Interviewer: A tyrosine sits in a loop of this site, among isoleucines and charged residues. It belongs to our target, the large ribosomal subunit protein eL22 from Sar.

The target sequence is: MALFKKKGHGPQKKVNLKFSIDCGKVVEDKVLIMRDFEKYLRERIKVEGKKGNLGTAVNLSSSASAINLHSEIPFSKRYLKYFTKKYLKKVKIAEYLRVVATEKSKYELKYLKIHNDEEEEEA

The starting helical minibinder is: GKKKKKKLWKKVEKKLFKAFEKILSEHLEGYDVKRKIKILVKINRKILRRMLKKVSDEKIEEAFKLALELAKIITKNYVEELEEIEEEEEEQ

In silico complex, binder last:
Amino acid sequence: MALFKKKGHGPQKKVNLKFSIDCGKVVEDKVLIMRDFEKYLRERIKVEGKKGNLGTAVNLSSSASAINLHSEIPFSKRYLKYFTKKYLKKVKIAEYLRVVATEKSKYELKYLKIHNDEEEEEA
Amino acid sequence: GKKKKKKLWKKVEKKLFKAFEKILSEHLEGYDVKRKIKILVKINRKILRRMLKKVSDEKIEEAFKLALELAKIITKNYVEELEEIEEEEEEQ
Repeated sequence: MALFKKKGHGPQKKVNLKFSIDCGKVVEDKVLIMRDFEKYLRERIKVEGKKGNLGTAVNLSSSASAINLHSEIPFSKRYLKYFTKKYLKKVKIAEYLRVVATEKSKYELKYLKIHNDEEEEEA
Repeated sequence: GKKKKKKLWKKVEKKLFKAFEKILSEHLEGYDVKRKIKILVKINRKILRRMLKKVSDEKIEEAFKLALELAKIITKNYVEELEEIEEEEEEQ
């Protein structure tokens, strides 16, 4: 029972991180299914090395227009972007969408512009 | 340029309408298919106009293929949404 040193452990670190992914336009356009996207994130995001179990410290939810994630433990915004990009590839819409950071804690799915300003070649 | 893009749009709309009609008719027999098709056409036309708006003439055909692939994805997602609505109504 007393295999570890028990001294000095206060409550677990409290952080209050909120991240969101605005999907409103692409859901309205039927490009992305919000329920499927939320399920993917819930199944793929690892907390303490375990997939499929967010525990009580990470809360993932969705509205009609956004994915919302609230974390009481350290959680990386870029980790969320990583899995969002993987999801877009899985459902074969990555060629149409980009994941844009609009604020410190917010992403938005925006349509890619096909050959808009990138066709600058020498004469 | 402009004439080519207008022809392209007309061709895309005809192809989308026929593809949607076939898919919806196969999955939603006895449903108001024409109204559902019009909704899909409006959505796809809006997206395609945005995606094709600044596409060069050399890449129009490539963009067309991408647009048709996206239209298939949108149609599949819309059919799934309609099936979910029917399931919810039957449970009541």

How do they meet?

Designer: The structures and binding effects I describe, however plausible, are only predictions, not measurements. The binder's second and third helices lie against target Tyr96, Ile114 and a stretch from Asp29 to Arg35. All edits are in the binder, each candidate building on the best design so far.

Interviewer: Assuming Met51Glu + Lys65Glu + Leu66Glu + Ile73Glu were built, would it beat the starting design?

Designer: Probably not; it is predicted to fall short, with no reliable placement. Met51 on the second helix touches target Tyr96 and Ile114. On the third, Leu66 has a backbone hydrogen bond to target Tyr96, Ile73 meets target Ile93, and Lys65 is free. Acids probably suit these greasy surfaces poorly, though no single edit can be blamed.

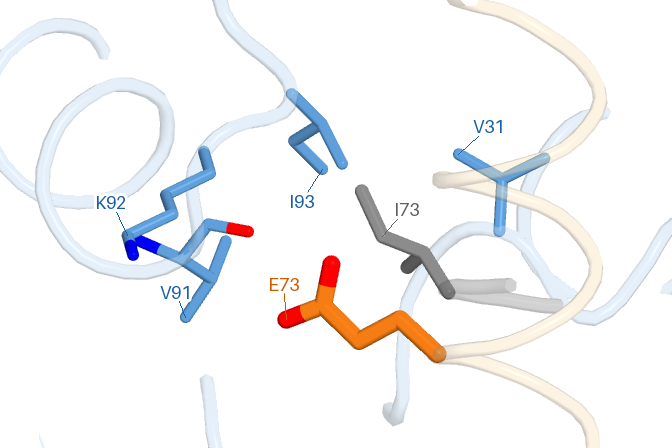
Ile73Glu overlaid on the earlier pose near target Val31, Lys92 and Ile93, with the old side chain gray, the new one orange and target residues blue. Each close-up shows one of several predicted models, with close polar atoms joined by dashes; some don't hold up in repeat predictions, and the text doesn't count them.

Interviewer: Does Glu62Asp + Asn77Asp compromise recognition of the target?

Designer: Yes, predicted recognition suffers, and the pose becomes uncertain. Both are third-helix positions. Glu62 only grazes target His115, but Asn77 hydrogen-bonds to the backbone of target Lys30 and Val31. Aspartate cannot donate hydrogen bonds as an amide does, which may be the trouble.

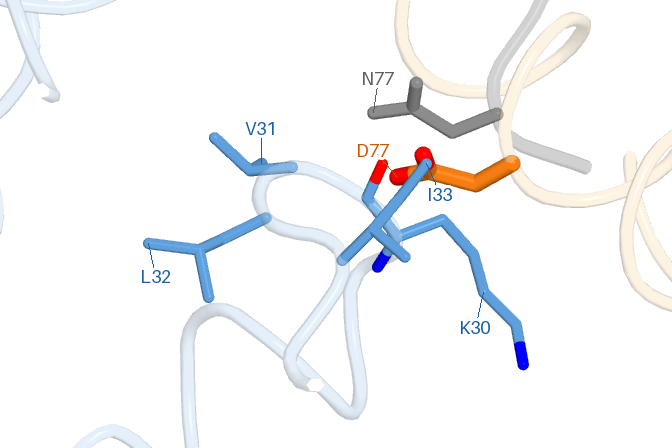
Asn77Asp overlaid on the earlier pose, with target Lys30, Val31 and Ile33.

Interviewer: Is Val55Lys + Tyr78Trp a stronger binder?

Designer: No, it is predicted to be weaker, without a dependable pose. Val55, in a loop, has no steady partner, while third-helix Tyr78 rests against target Lys30. The larger ring or the new charge might fit badly, but the contacts don't settle which.

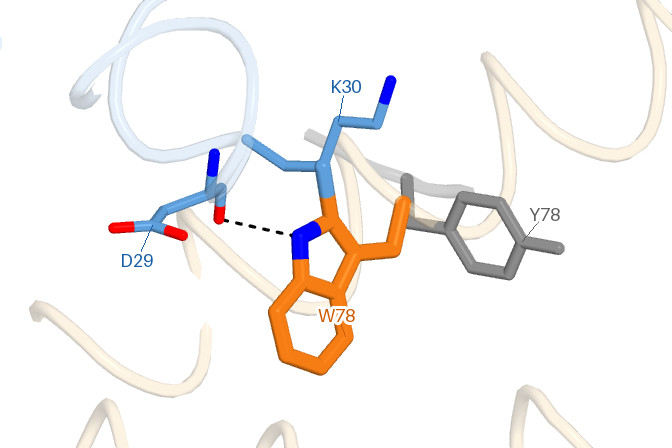
Tyr78Trp beside target Asp29 and Lys30.

Interviewer: If Glu80Lys were made, would it outdo the starting design?

Designer: Most likely, yes; it is predicted to bind better. Third-helix Glu80 only brushes target Ile33. Lysine lies against that residue and forms a salt bridge with target Asp36, so its long, positively tipped chain seems to suit both neighbours. Binder Lys46 also gains a bridge to target Asp29. This becomes the best design so far.

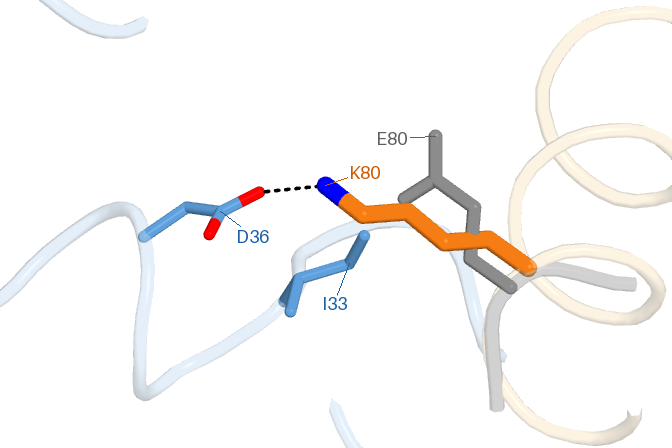
Glu80Lys with target Ile33 and Asp36.

Interviewer: Does Ile43Arg + Met51Ala + Val55Ile + Lys59Tyr harm recognition?

Designer: Yes, severely in the prediction, which finds no trustworthy pose. In the best design so far, second-helix Ile43 meets target Asp29, Met51 and Val55 touch target Ile114, and loop residue Lys59 bridges to target Asp117. Alanine removes most of a hydrophobic side chain and tyrosine removes a charge; either could contribute.

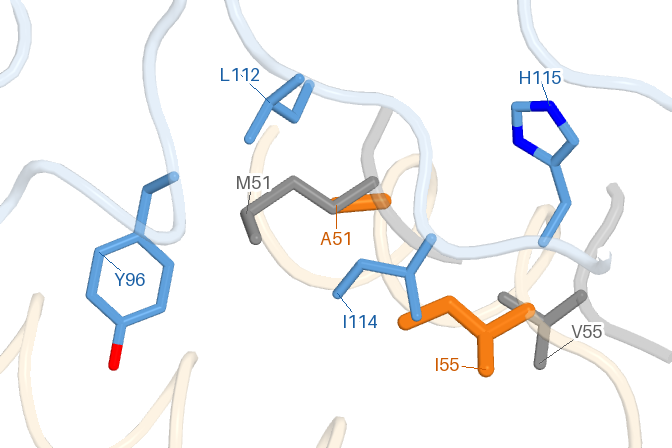
Met51Ala and Val55Ile overlaid on the earlier pose near target Tyr96, Ile114 and His115.

Interviewer: Does Val55Ile + Asn77Leu + Tyr78Glu + Glu81His bind more strongly?

Designer: No, predicted binding is far weaker, and its position is unresolved. Leucine cannot make Asn77's side-chain hydrogen bonds to the target backbone, and histidine cannot replace third-helix Glu81's salt bridge with target Lys30. Those losses look important, although the edits at Val55 and Tyr78 may share responsibility.

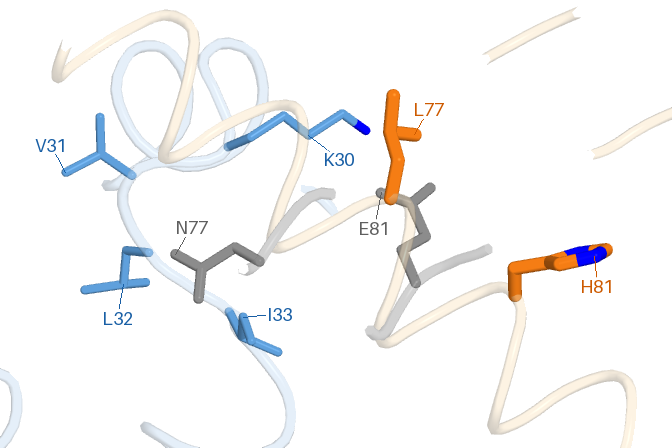
Asn77Leu and Glu81His overlaid on the earlier pose near target Lys30, Val31 and Ile33.

Interviewer: Would Met51Ile + Glu61Asp + Leu66Arg + Leu70Val beat the best design so far?

Designer: Probably not; it is predicted to fall far short and doesn't dock convincingly. Met51, Leu66 and third-helix Leu70 all engage target Tyr96, while Glu61 has no steady partner. Two shorter, branched side chains and a new charge plausibly disrupt the fit around that ring.

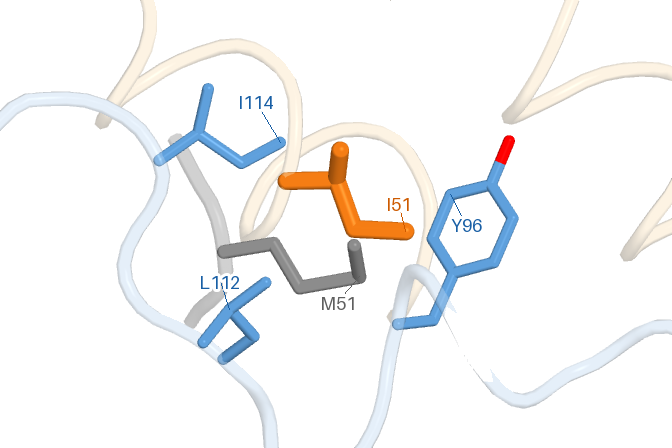
Met51Ile with target Tyr96, Leu112 and Ile114.

Interviewer: Is recognition compromised by Met51Phe + Val55Ile + Ser56Thr + Ile74Leu?

Designer: Yes, heavily in the model, with no settled binding mode. Met51 and Val55 lie against target Ile114, third-helix Ile74 meets target Lys30 and Val31, and loop residue Ser56 is free. The hydrophobic positions stay hydrophobic, so I suspect shape matters too. Val55Ile recurs in these poor candidates, but never alone.

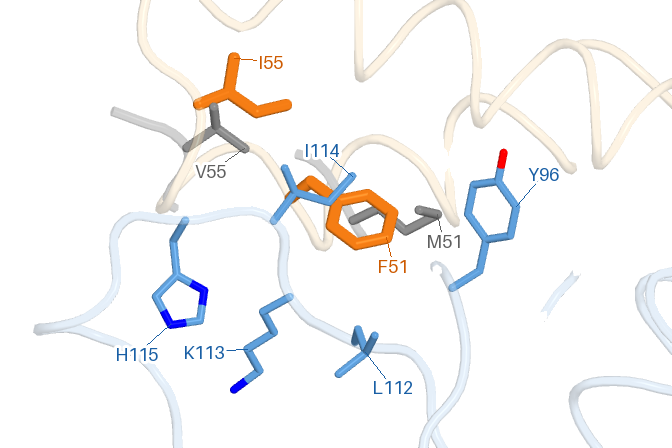
Met51Phe and Val55Ile overlaid on the earlier pose near target Tyr96, Ile114 and His115.

Interviewer: Is Lys54Gln + Lys59Arg a stronger binder?

Designer: No, it is predicted to bind about as well, so it isn't kept. Both sit in a loop. Position 54 only skims the target before and after. Arg59 keeps the contact with target His115 but loses the bridge to target Asp117, suggesting that bridge is dispensable.

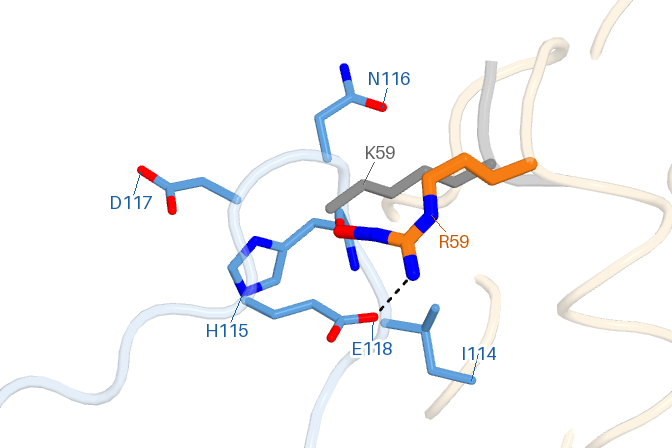
Lys59Arg near target His115, Asp117 and Glu118.

Interviewer: Assuming Lys59Asn + Leu66Thr were built, would it surpass the best design so far?

Designer: Most likely, yes; predicted binding improves, and both edits are kept. Asn59 gives up the bridge and merely grazes target His115. Thr66 sits against target Tyr96 and Ile114, without Leu66's backbone hydrogen bond. Binder Arg50 gains contact with target Lys25 and a backbone hydrogen bond to target Lys113, and binder Glu62 reaches target Ile114. Binder Leu70 and Ile74 let go of target Val31, and Leu70 loses its hydrogen bond to target Tyr96. The smaller threonine may let the helices reseat, though neither edit is isolated.

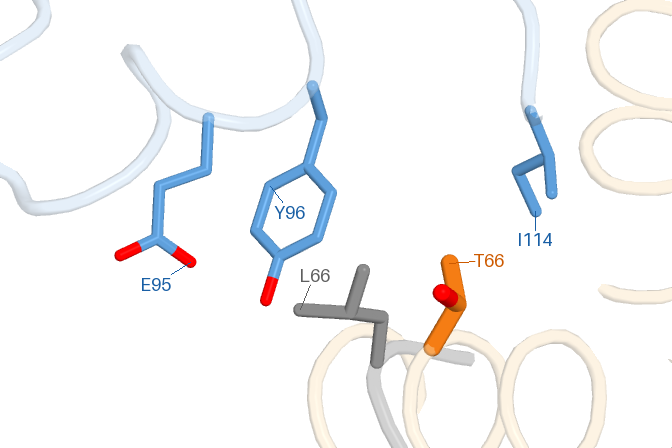
Leu66Thr with target Glu95, Tyr96 and Ile114.

Interviewer: Does Phe20Ile + Val41Met + Lys46Arg + Glu58Gln compromise recognition?

Designer: No, predicted recognition improves, and all four carry forward. Second-helix Lys46 bridges to target Glu28 and Asp29; arginine keeps the Asp29 bridge and rests against Glu28. Loop residue Gln58 now brushes target Asp117, where shedding a negative charge may help. Positions 20 and 41, in the first and second helices, stay clear of the target, and binder Ile74 regains target Val31. The credit can't be divided.

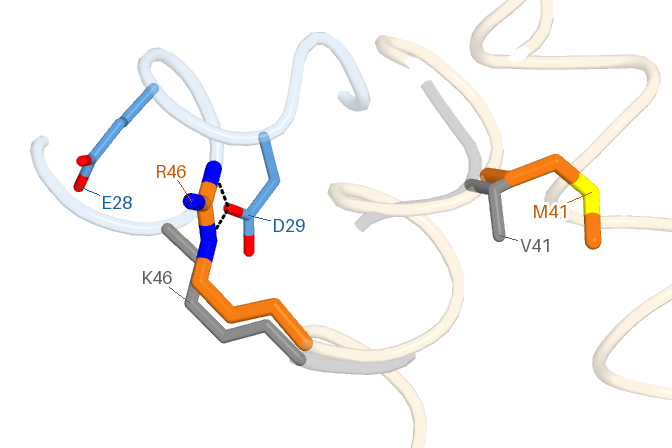
Lys46Arg and Val41Met, with target Glu28 and Asp29.

Interviewer: Is Ile43Trp + Ile47Gln a tighter binder?

Designer: No, it is predicted to be much weaker, with no credible pose. These second-helix isoleucines both lie against target Asp29, with Ile43 also reaching target Lys30 and Ile47 target Tyr111. A bulky ring and a polar amide probably spoil that close fit.

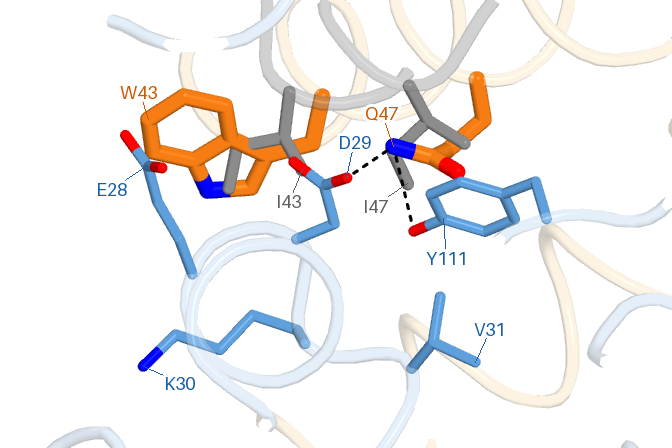
Ile47Gln and Ile43Trp near target Asp29, Lys30 and Tyr111.

Interviewer: If Leu52Tyr + Leu70Tyr were built, would it beat the best design so far?

Designer: Probably not; it is predicted to fall short. In the loop, Tyr52 keeps leucine's contact with target Ile114. Tyr70 keeps target Tyr96 and adds target Val31, but binder Thr66 loses target Ile114. The larger rings may prop the surfaces apart.

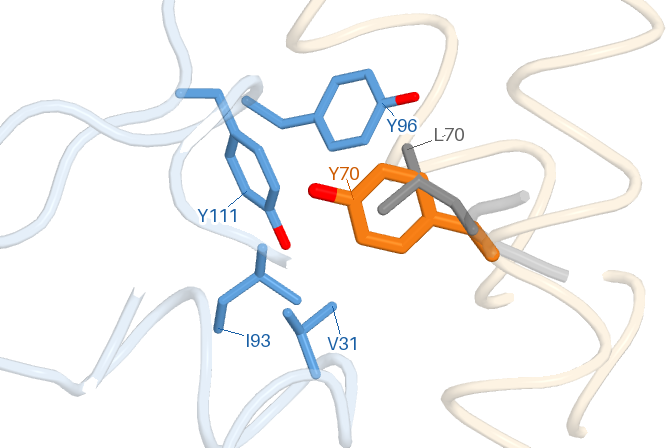
Leu70Tyr among target Val31, Ile93, Tyr96 and Tyr111.

Interviewer: Does Met51Val + Glu62Gly + Ile73Arg + Glu84Asp impair recognition?

Designer: Yes, predicted recognition drops sharply, and the placement is unreliable. Met51 now spans target Tyr96, Tyr111 and Ile114, a reach valine probably lacks. Glycine removes the Glu62 side chain beside target Ile114 and can loosen a helix, while arginine brings charge to Ile73's place against target Ile93. Glu84, further along that helix, only skims target Arg35.

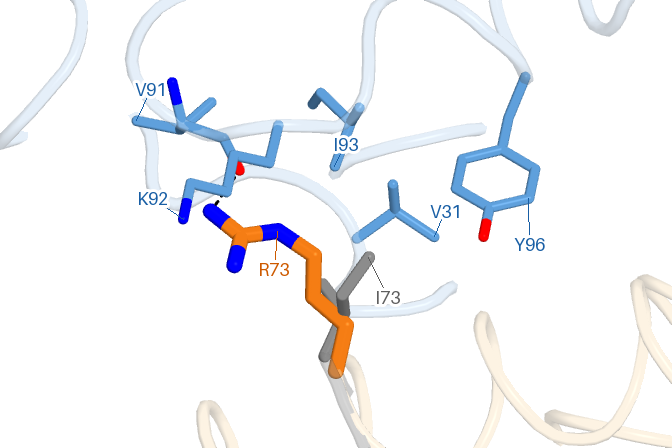
Ile73Arg near target Val31, Lys92, Ile93 and Tyr96.

Interviewer: Is Glu62Lys + Leu70Asp a stronger binder?

Designer: No, it is predicted to be far weaker and finds no clear pose. Glu62 lies against target Ile114 and Leu70 against target Tyr96. Burying a short acid beside that ring is probably costly, although the charge reversal at 62 may also count.

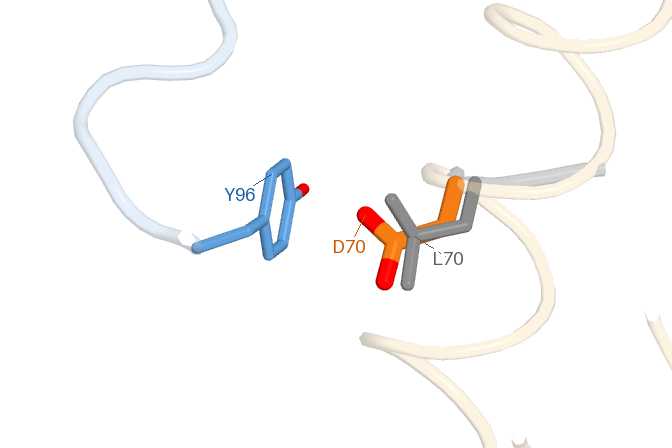
Leu70Asp overlaid on the earlier pose beside target Tyr96.

Interviewer: Would Lys6Arg + Glu83Lys, once built, outperform the best design so far?

Designer: Most likely, yes; it is predicted to bind better, and both edits stay. Neither position, in the first and third helices respectively, has a steady target contact before or after, and binder Tyr78 loses target Lys30. The contacts don't explain this gain.

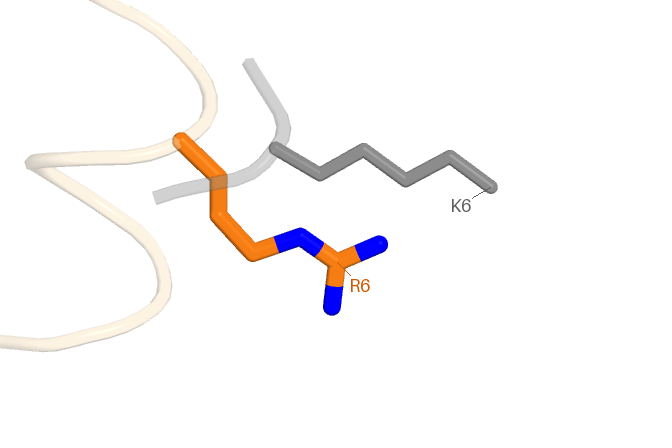
Lys6Arg, with no target residue close enough to be drawn.

Interviewer: Does Ile39Lys + Lys54Asp + Gln58Glu + Lys83Glu compromise recognition?

Designer: Yes, greatly, according to the prediction. Second-helix position 39, previously free, now puts a positive charge near target Lys30. Asp54 grazes target Lys113, Glu58 loses glutamine's light touch on target His115 and Asp117, and position 83 stays unengaged. Binder Leu70 gains target Val31, but binder Leu52 and Glu62 leave target Ile114, and Arg50 loses its hydrogen bond. Repulsion near target Lys30 and Asp117 is a plausible cause.

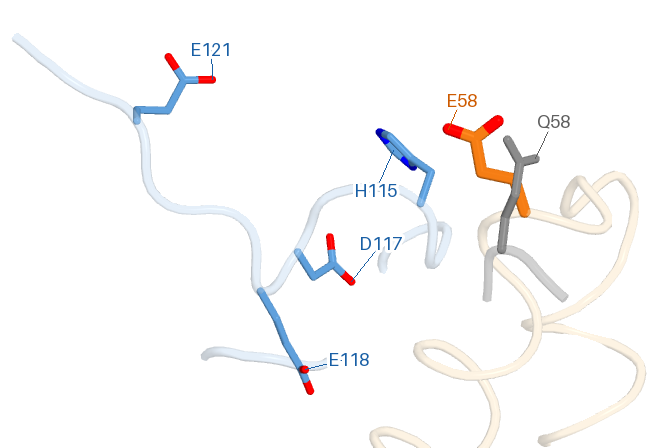
Gln58Glu near target His115, Asp117, Glu118 and Glu121.

Interviewer: Is Glu29Pro + Ile74Ala a stronger binder?

Designer: No, predicted binding is about even, so neither edit is adopted. Binder position 29 lies in a loop without target contacts. Ala74 keeps target Lys30 but loses target Val31, which binder Leu70 picks up along with target Tyr111. Binder Arg46 gains a hydrogen bond, while Ile47, Arg50 and Met51 each lose an interaction. The changes seem to cancel.

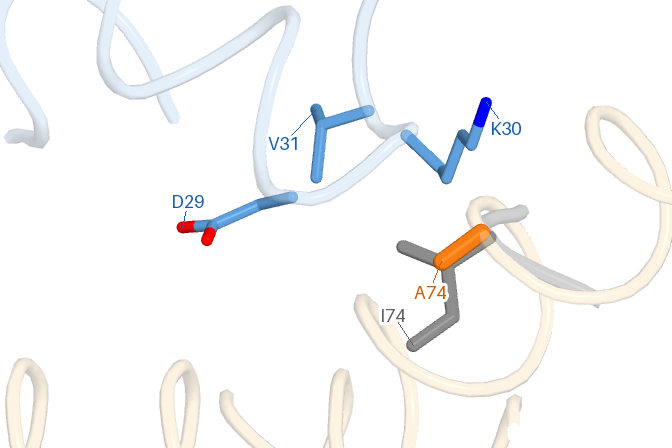
Ile74Ala beside target Asp29, Lys30 and Val31.

Interviewer: Assuming Leu48Val were built, would it beat the best design so far?

Designer: Probably not; it is predicted to fall short. Second-helix Leu48 just brushes target Ile114, and valine makes no steady contact. Binder Ala63 and Leu70 gain contacts, but binder Ile47 loses target Tyr111, and Arg50 loses target Lys25 and Lys113. Leucine may help position this helix, whereas valine is shorter and less suited to helices.

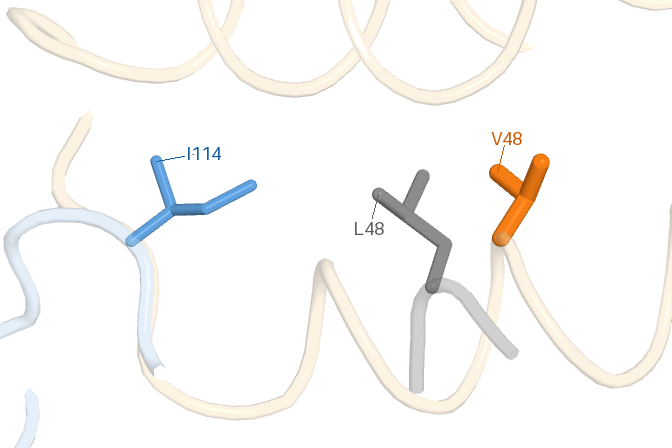
Leu48Val beside target Ile114.

Interviewer: Which design is best overall?

Designer: The one carrying Lys6Arg + Phe20Ile + Val41Met + Lys46Arg + Glu58Gln + Lys59Asn + Leu66Thr + Glu80Lys + Glu83Lys. It is predicted to bind far better than the start, with a confidently modelled interface.

Its sequence is: GKKKKRKLWKKVEKKLFKAIEKILSEHLEGYDVKRKIKILMKINRRILRRMLKKVSDQNIEEAFKTALELAKIITKNYVKELKEIEEEEEEQ

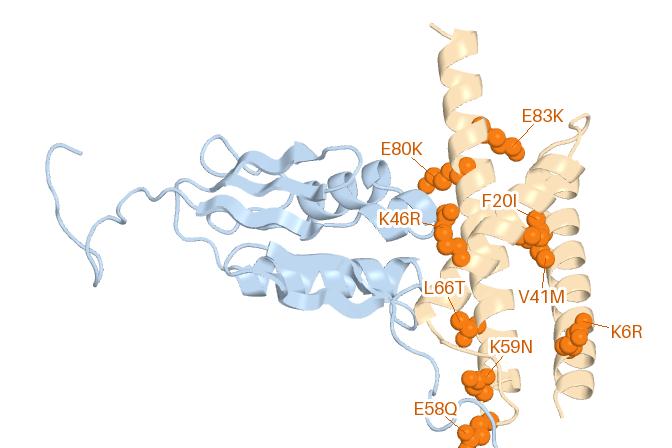
The final complex, with the target pale blue, the binder pale orange and side chains that differ from the start as orange spheres.

Interviewer: What does this target want from a binder?

Designer: The predictions favor a closely fitted, mostly hydrophobic centre. Binder Ile47, Met51, Leu52, Thr66, Leu70 and Ile73 cover target Ile93, Tyr96, Tyr111 and Ile114, with Met51 also pairing backbone to backbone with Ile114. Binder Leu48 seems to support that arrangement, Ile43 rests against target Asp29, and the amide of binder Asn77 holds the backbone of target Lys30 and Val31.

Around the edge, they favor complementary charges: binder Arg46 and Arg50 for target Asp29, Lys80 for target Asp36, Glu81 for target Lys30, and Glu88 for target Arg35. Binder positions 54, 59 and 74 look more forgiving.

They disfavor new charges or bulky rings in the centre, replacing Met51 or Asn77, shortening Leu48, and placing like charges together. Apart from Glu80Lys and Leu48Val, these lessons come from combined edits, so each position's role remains an inference.